Student: The target is a Streptomyces protein containing a barstar (barnase inhibitor) domain: MTDTLDLWSTEGAWLHVQTRDVTAMAVDLVPPPGITFTGRLDGARMGDSDGVFEQFWNQFRFPDYFGWNWPALSDCLRDLQWIKADRYLVVIENAGSVLDGTPDDWETFLGTLHRASAHWANPHEKPAGVGIPFNVLLVCDPEEVAEVRERVSVMVADV

The starting design is a 65-residue minibinder: SALEAAQEAYALLIVKGGDFDLGAPVDNSALMSALEEFYEKNPEEFEKNPLEVAKMLWQKVKDSQ

Folding the sequences together gives this model.
């Protein structure tokens, strides 16, 4: 009985894969009381690394000093001082389309997100001494779910 | 129930919100209360297009912050 979608805790796993079955997820998608930031990204626009960077830059309001590479994405996701919230959620629609042009980048992409989640969850790296939930919801069509889940499983196994 | 309707409308906003800009942090208790109240007062209008109700109320809560 561990199929419950846990989007609002600091416990791993932080990378969640679901279909668009809104009714099945409704209770789990509602955050607890407090301030929540949700960035919605379109995987159909994220076919290569530049598309990934553009979607995060735009939806998470990255500052003008963003360097447009994977280390820069990592730095901004670990910072977010311009968006103060009690918790963060990244929702990636059309996740089956992400990095279709450069599929070898999937491990770097998921690793970057996973390390951001681990950073926010670590109470010793936070001013209040309390971890902050940072989770990712990868939403894809039913025919894509197995592949996306496999990419997440491979990344988690390599950590 | 109003709670169940609010939960589903919120979920629609998060998963199927399209180009709607969620680019601001929002008080979830205020949003959920607004959704429940709207459903209680206007259940037929809510059910006609719950996603559009959720977008409207999200914007109102954001603007009141």
């Amino acid at each position: 009985m561990t199929d419950t979608l846990d989007l609002w805790s600091t416990e791993g796993a932080w990378l969640h894969v679901q279909t668009r079955d809104v009714t099945a997820m409704a209770v789990d998608l509602v955050p607890p009381p407090g301030i929540t930031f949700t960035g919605r990204l379109d995987g159909a626009r994220m076919g290569d690394s530049d598309g990934v960077f553009e979607q995060f830059w735009n939806q998470f309001r990255f500052p003008d000093y963003f360097g447009w590479n994977w280390p820069a994405l990592s730095d901004c996701l670990r910072d977010l001082q311009w968006i103060k919230a009690d918790r963060y959620l990244v929702v990636i629609e059309n996740a089956g389309s992400v990095l279709d042009g450069t599929p070898d980048d999937w491990e770097t992409f998921l690793g970057t997100l996973h390390r951001a989640s681990a950073h926010w969850a670590n109470p010793h790296e936070k001013p209040a001494g309390v971890g902050i939930p940072f989770n990712v919801l990868l939403v894809c069509d039913p025919e894509e779910v197995a592949e996306v889940r496999e990419r997440v499983s491979v990344m988690v196994a390599d950590v | 129930s109003a709670l169940e309707a609010a939960q589903e409308a919120y979920a629609l906003l998060i998963v199927k919100g399209g180009d709607f800009d969620l680019g601001a942090p929002v008080d979830n208790s205020a949003l959920m209360s607004a959704l429940e109240e709207f459903y209680e007062k206007n259940p037929e209008e809510f059910e006609k297009n719950p996603l559009e109700v959720a977008k409207m109320l999200w914007q109102k809560v954001k603007d009141s912050q």

Where do they meet?

Tutor: The binder's first helix lies against the target's Val22, Ala26, Leu29 and Val30. The following loop and the start of the second helix meet the target's stretch from Pro31 to Arg40. Every structure and outcome here is computed, with none measured in a lab. Each candidate makes swaps in the incumbent, the best binder so far, and is compared with it.

Student: Does L12E strengthen binding?

Tutor: No, predicted binding stays about the same. Glutamate rests against target Val22 as leucine does, suggesting this contact needn't be fully hydrophobic.

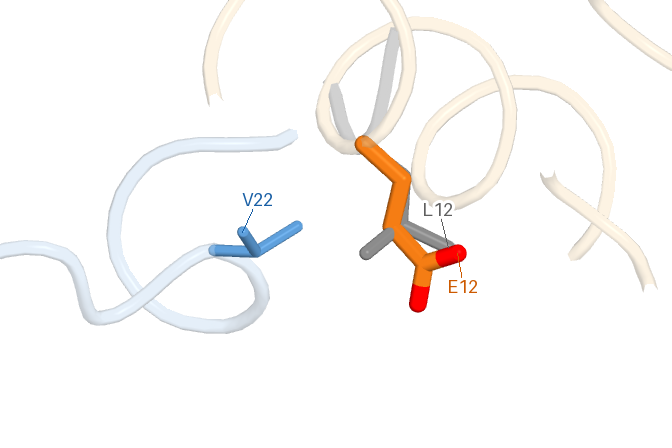
L12E beside target Val22, with the old side chain gray, the new one orange and target residues blue. These views use one predicted model apiece and draw its polar contacts as dashes; the discussion ignores those that don't recur across predictions.

Student: How would you categorise Y10F?

Tutor: Strongly affinity-reducing, as modelled. The ring loses its hydroxyl but still meets target Leu29, Val30 and Pro31. Binder Pro25 leaves target Ile83, but the contacts don't explain so large a drop.

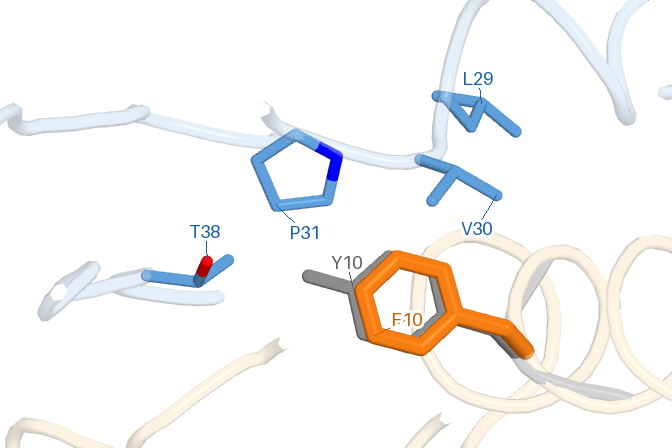
Y10F with target Leu29, Val30 and Pro31.

Student: Would V15L, K16D, S29E and E44D together compromise the hold?

Tutor: Unlikely; the predicted hold tightens, making this the incumbent. Binder Leu15 keeps valine's contacts with target Val22 and Met25 and also reaches Leu29. Binder Asp16 trades lysine's packing on target Val22 for a salt bridge with Arg20. The other swaps make little or no contact. Better filling and charge pairing may help, but neither is isolated.

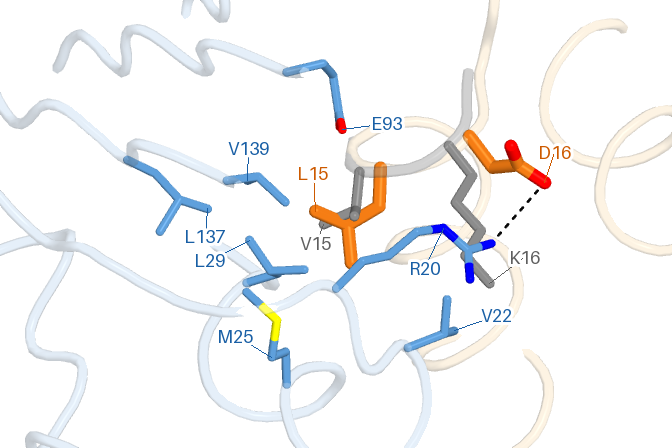
V15L and K16D with target Arg20, Val22, Met25 and Leu29.

Student: Does L15H lose or gain affinity?

Tutor: It loses a great deal of predicted affinity. Histidine hydrogen-bonds to target Glu93 and reaches Val139, but gives up Met25. A polar ring probably suits this largely hydrophobic pocket poorly.

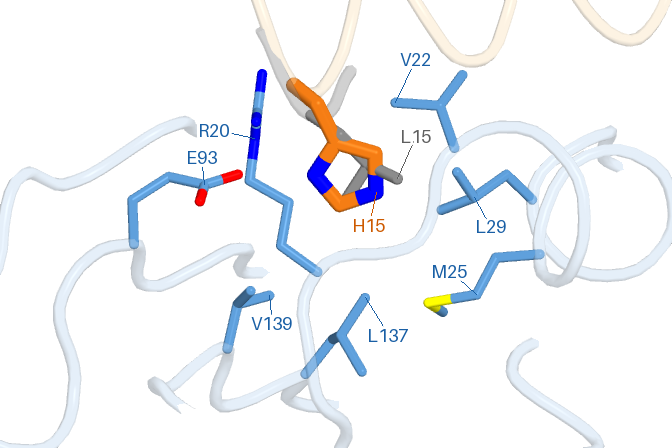
L15H with target Met25, Glu93 and Val139.

Student: Does E29D strengthen binding?

Tutor: No, computed binding is about level. The shorter acid settles against target Pro33, which glutamate only grazes, to no evident benefit.

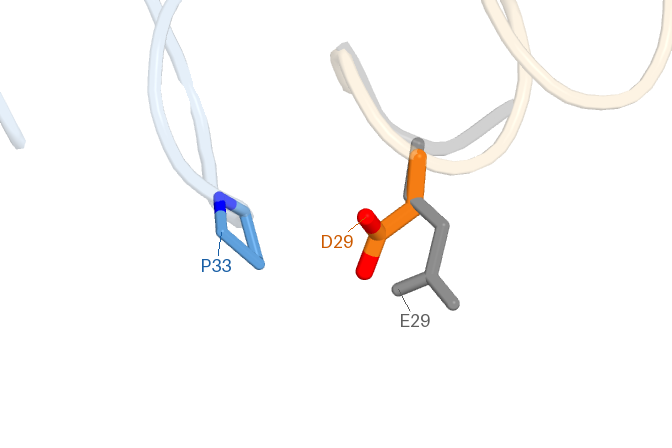
E29D beside target Pro33.

Student: Which category fits V26N, D27H and N28L together?

Tutor: Sharply affinity-reducing, by prediction. Binder position 26 loses its backbone hydrogen bond with target Thr36, and position 27 leaves target Ile35. Binder Leu28 keeps target Pro31 but loses asparagine's hydrogen bonds to Gly34 and Thr36. Undoing this polar network is a plausible cause.

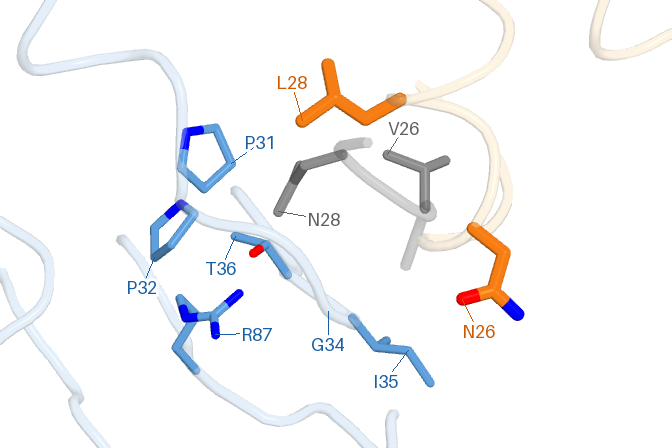
N28L and V26N with target Pro31, Gly34, Ile35 and Thr36.

Student: Would I14V, G17Y, A24L and M32A compromise the hold?

Tutor: Yes, severely, in the prediction. The smaller binder Val14 and Ala32 give up packing on target Thr38 and Val30 respectively, and the salt bridge to target Arg20 disappears. Binder Tyr17 adds hydrogen bonds to target Asp42 and Asn94, apparently without compensating, while binder Leu24 makes scant contact.

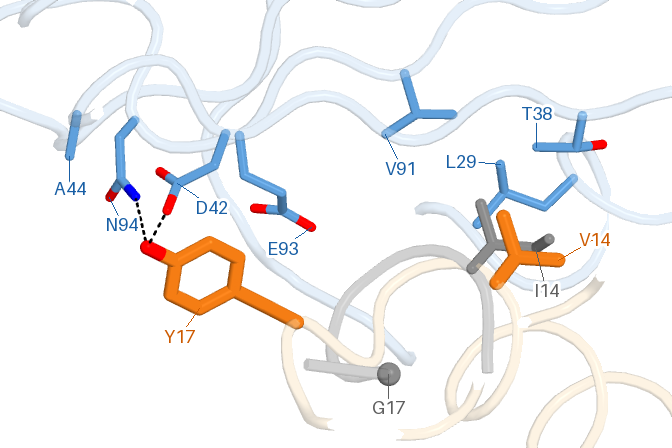
I14V and G17Y with target Thr38, Asp42 and Asn94.

Student: Does N28T lose or gain affinity?

Tutor: It gains predicted affinity and becomes the incumbent. Threonine retains asparagine's contacts with target Pro31, Gly34 and Thr36, adding packing and a hydrogen bond to the backbone at Pro32. Its compact pairing of methyl and hydroxyl seems to suit this proline-rich loop.

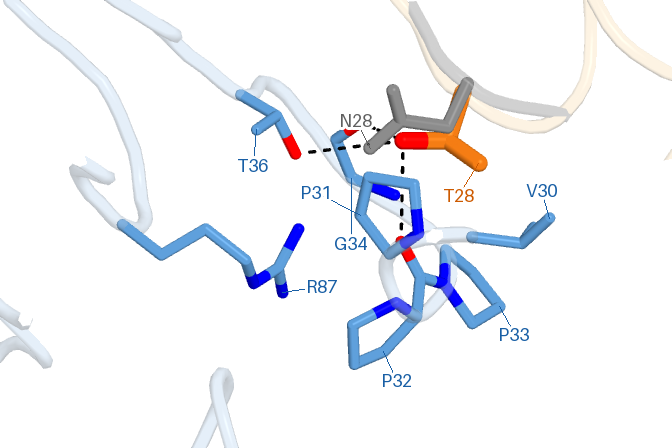
N28T with target Pro31, Pro32, Gly34 and Thr36.

Student: Do E8L, P25A, E29S and Y39H strengthen binding?

Tutor: No, expected binding hardly changes. Binder position 8 trades target Thr23 for Val22. Binder Ala25 keeps target Phe37 but loses proline's reach to Ile35 and Ile83. Binder Ser29 only brushes the target, and position 39 stays clear. The lost contacts may be dispensable or offset.

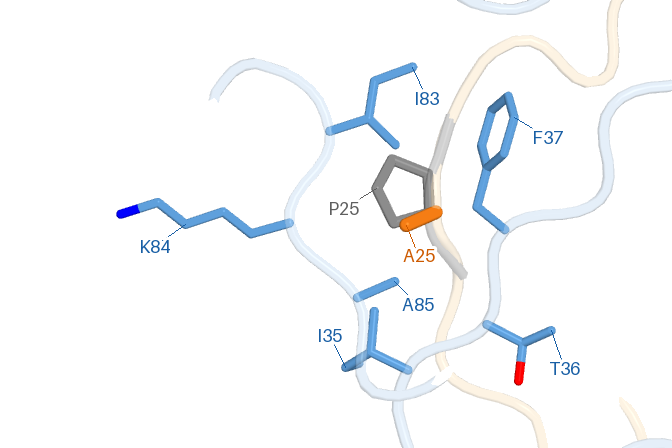
P25A with target Ile35, Phe37 and Ile83.

Student: How would you categorise L13R, D27E and T28L together?

Tutor: Heavily affinity-reducing, as computed. None of the new residues keeps steady contact, so the binder loses target Ile35 and threonine's whole network. Leucine's side chain cannot hydrogen-bond, which may matter, though the accompanying swaps prevent blaming it alone.

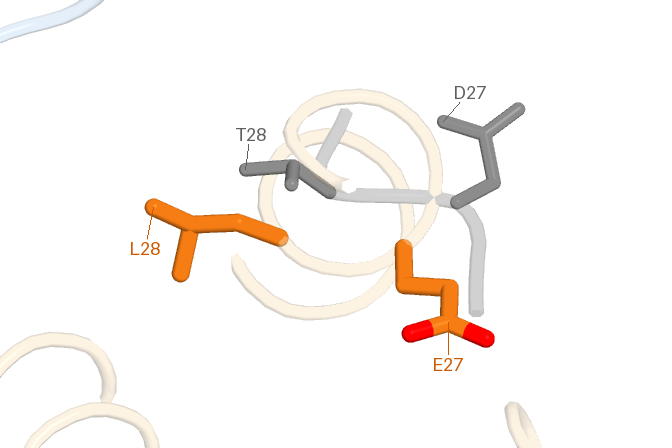
T28L and D27E, with the old binder laid onto the new pose and no target residue close enough to draw.

Student: Would A24G, K62I and D63E compromise the hold?

Tutor: Unlikely; the modelled hold tightens, and this becomes the incumbent. Binder Gly24, like alanine, only skims the target, and positions 62 and 63 make no steady contact. Elsewhere, binder Ala11, Leu15 and Leu22 gain packing on target Leu29, Arg20 and Thr38 respectively, while binder Thr28 loses its bond to target Thr36. The benefit may be indirect, with no swap isolated.

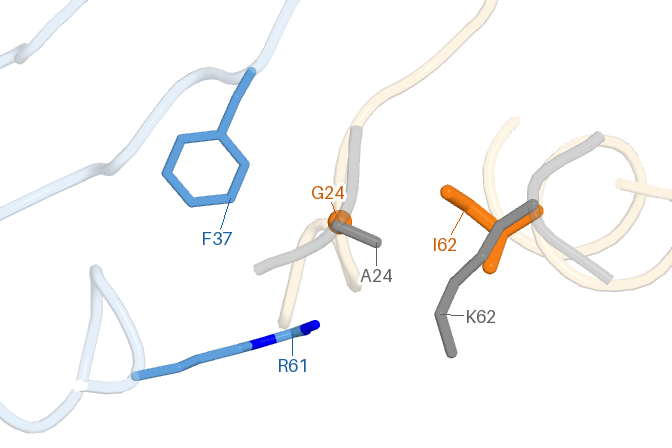
A24G and K62I with target Phe37 and Arg61.

Student: Do L13V, L22R and E29G lose or gain affinity?

Tutor: Neither, by prediction. Binder Arg22 replaces leucine's packing on target Thr38 and Arg40 with a hydrogen bond to Thr38's backbone, perhaps an even trade. Binder Val13 stays marginal, and Gly29 loses glutamate's grip on target Pro33 and Gly34.

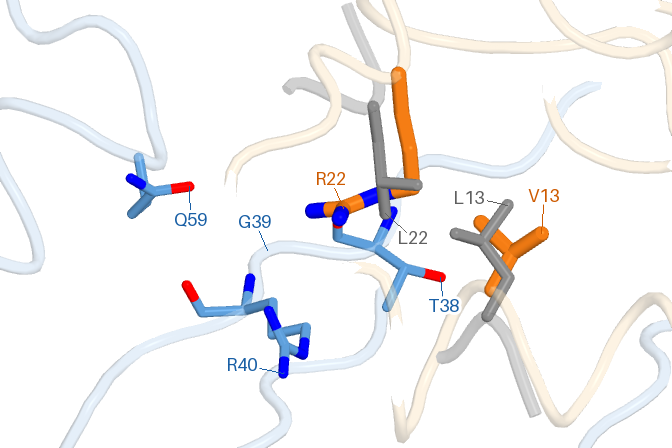
L22R and L13V with target Thr38 and Arg40.

Student: Does Y10V strengthen binding?

Tutor: No, predicted binding stays about the same. Valine keeps only target Val30, while binder Ile14 shifts from target Thr38 to Leu29. So neither tyrosine's ring nor its hydroxyl appears essential, leaving the phenylalanine result unexplained.

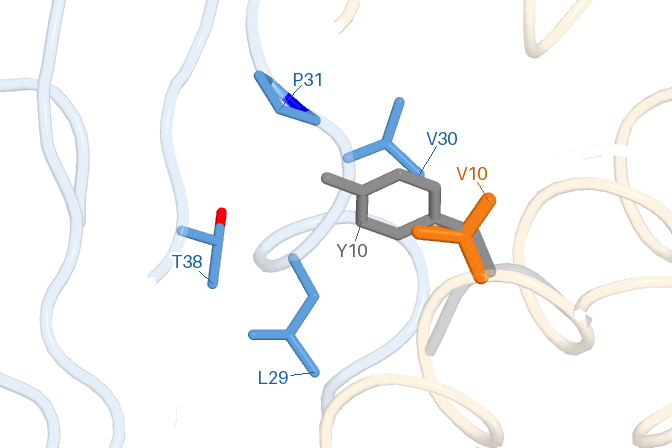
Y10V with target Leu29, Val30 and Pro31.

Student: Which category fits E29D on this incumbent?

Tutor: Affinity-neutral, as modelled. Aspartate loses glutamate's hydrogen bond to the backbone of target Gly34 and only grazes Pro33, so those contacts probably contribute little.

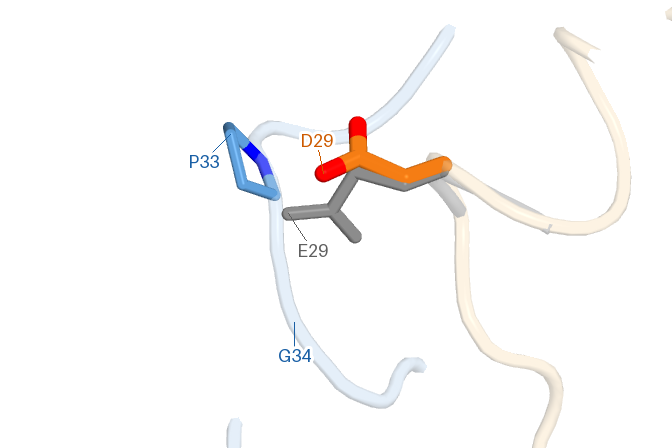
E29D with target Pro33 and Gly34.

Student: Would L15F, G18N and F20Y compromise the hold?

Tutor: Unlikely; the predicted hold stays about level. Binder Phe15 keeps target Val22, Met25 and Leu29 and reaches Glu93 and Val139. Binder Asn18 hydrogen-bonds to target Arg40 and Gln55, and binder Tyr20 to target Arg40. Some first-helix contacts vanish, perhaps cancelling these additions.

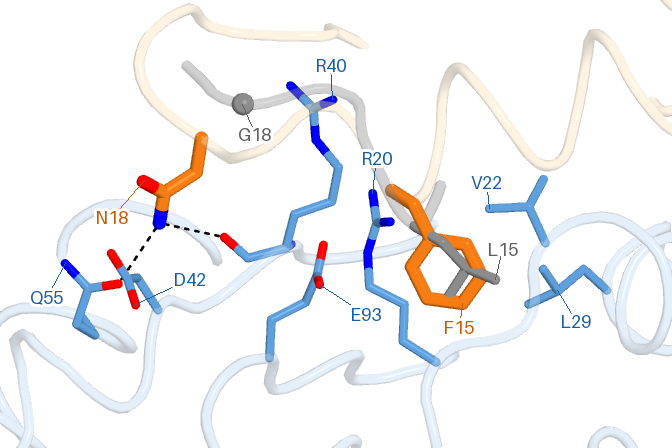
L15F and G18N with target Val22, Leu29, Arg40 and Gln55.

Student: Do E8K, I14L and L15I lose or gain affinity?

Tutor: They lose predicted affinity. Binder Lys8 drops the hydrogen bond to target Thr23, binder Leu14 trades target Thr38 and Val91 for Leu29, and binder Ile15 trades target Met25 for Val139. Side-chain shape may matter here as well as hydrophobicity.

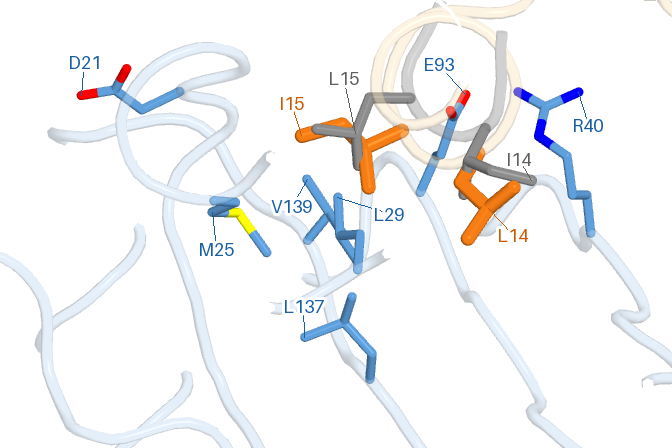
L15I and I14L with target Met25, Leu29 and Val139.

Student: Does D16K strengthen binding?

Tutor: No, computed binding is about unchanged. Lysine replaces the salt bridge to target Arg20 with packing on Arg20 and Val22. The bridge therefore looks dispensable and may not explain the earlier gain.

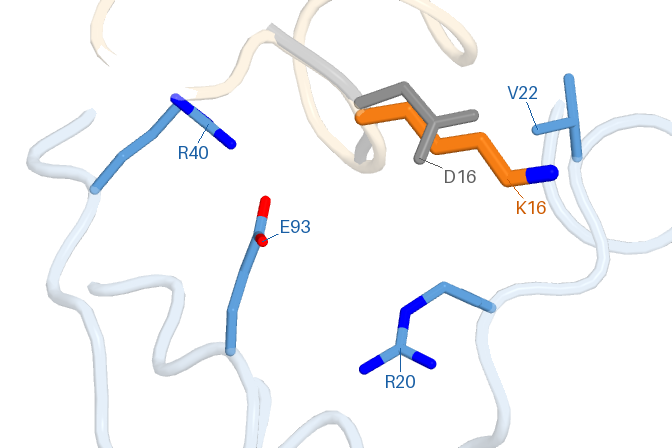
D16K with target Arg20 and Val22.

Student: How would you categorise Q7Y, D16N, G18S and T28N together?

Tutor: Affinity-reducing, by prediction. Binder Tyr7 extends beyond target Val30 to Ala26 and Val27, but Asn16 loses the salt bridge and Ser18 loses glycine's backbone bond to target Arg40. Binder Asn28 hydrogen-bonds well but gives up packing on target Pro32. This fits threonine's earlier advantage without isolating it.

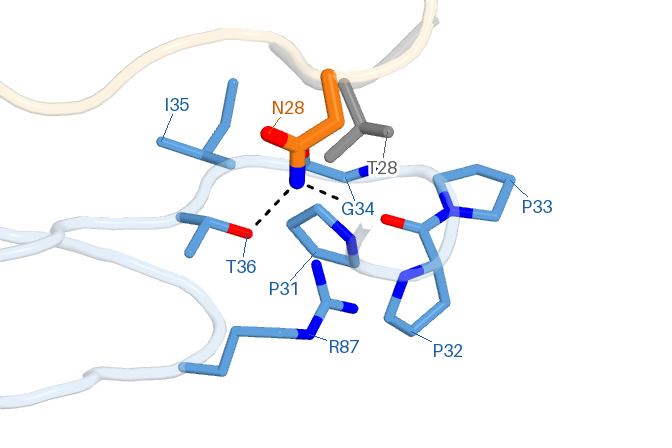
T28N with target Pro31, Pro32, Gly34 and Thr36.

Student: Which design comes out best?

Tutor: The incumbent carrying V15L, K16D, A24G, N28T, S29E, E44D, K62I and D63E. Its interface is confidently modelled, and it is predicted to bind far better than the start.

Its sequence is: SALEAAQEAYALLILDGGDFDLGGPVDTEALMSALEEFYEKNPDEFEKNPLEVAKMLWQKVIESQ

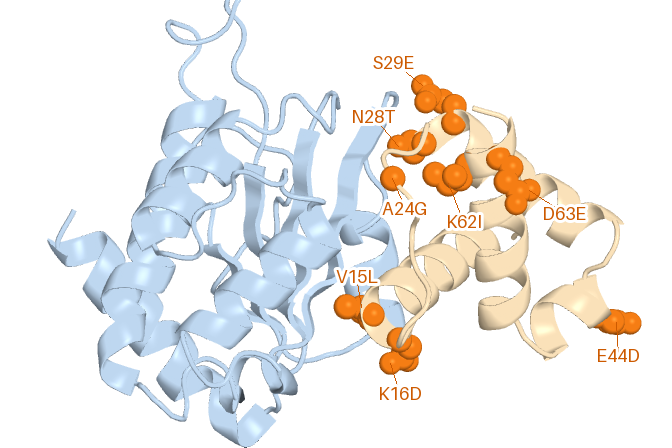
The final complex, with the target pale blue, the binder pale orange and side chains that differ from the start as orange spheres.

Student: What does this target want from a binder?

Tutor: The predictions favor a hydrophobic face on the first helix: Leu15 against target Val22, Met25 and Leu29, and Ile14 against target Thr38 and Val91. At binder position 28 they favor a small polar side chain, with threonine best among those tried, bonding to the backbone of target Pro32 and Gly34. They also favor keeping the binder's backbone hydrogen bonds to target Thr36 and Arg40.

Binder positions 12, 16 and 29 look tolerant, and position 10 accepts tyrosine or valine. The predictions argue against phenylalanine at 10 and histidine at 15. Less certainly, since these swaps come in groups, they discourage leucine at 28 and replacing Ile14.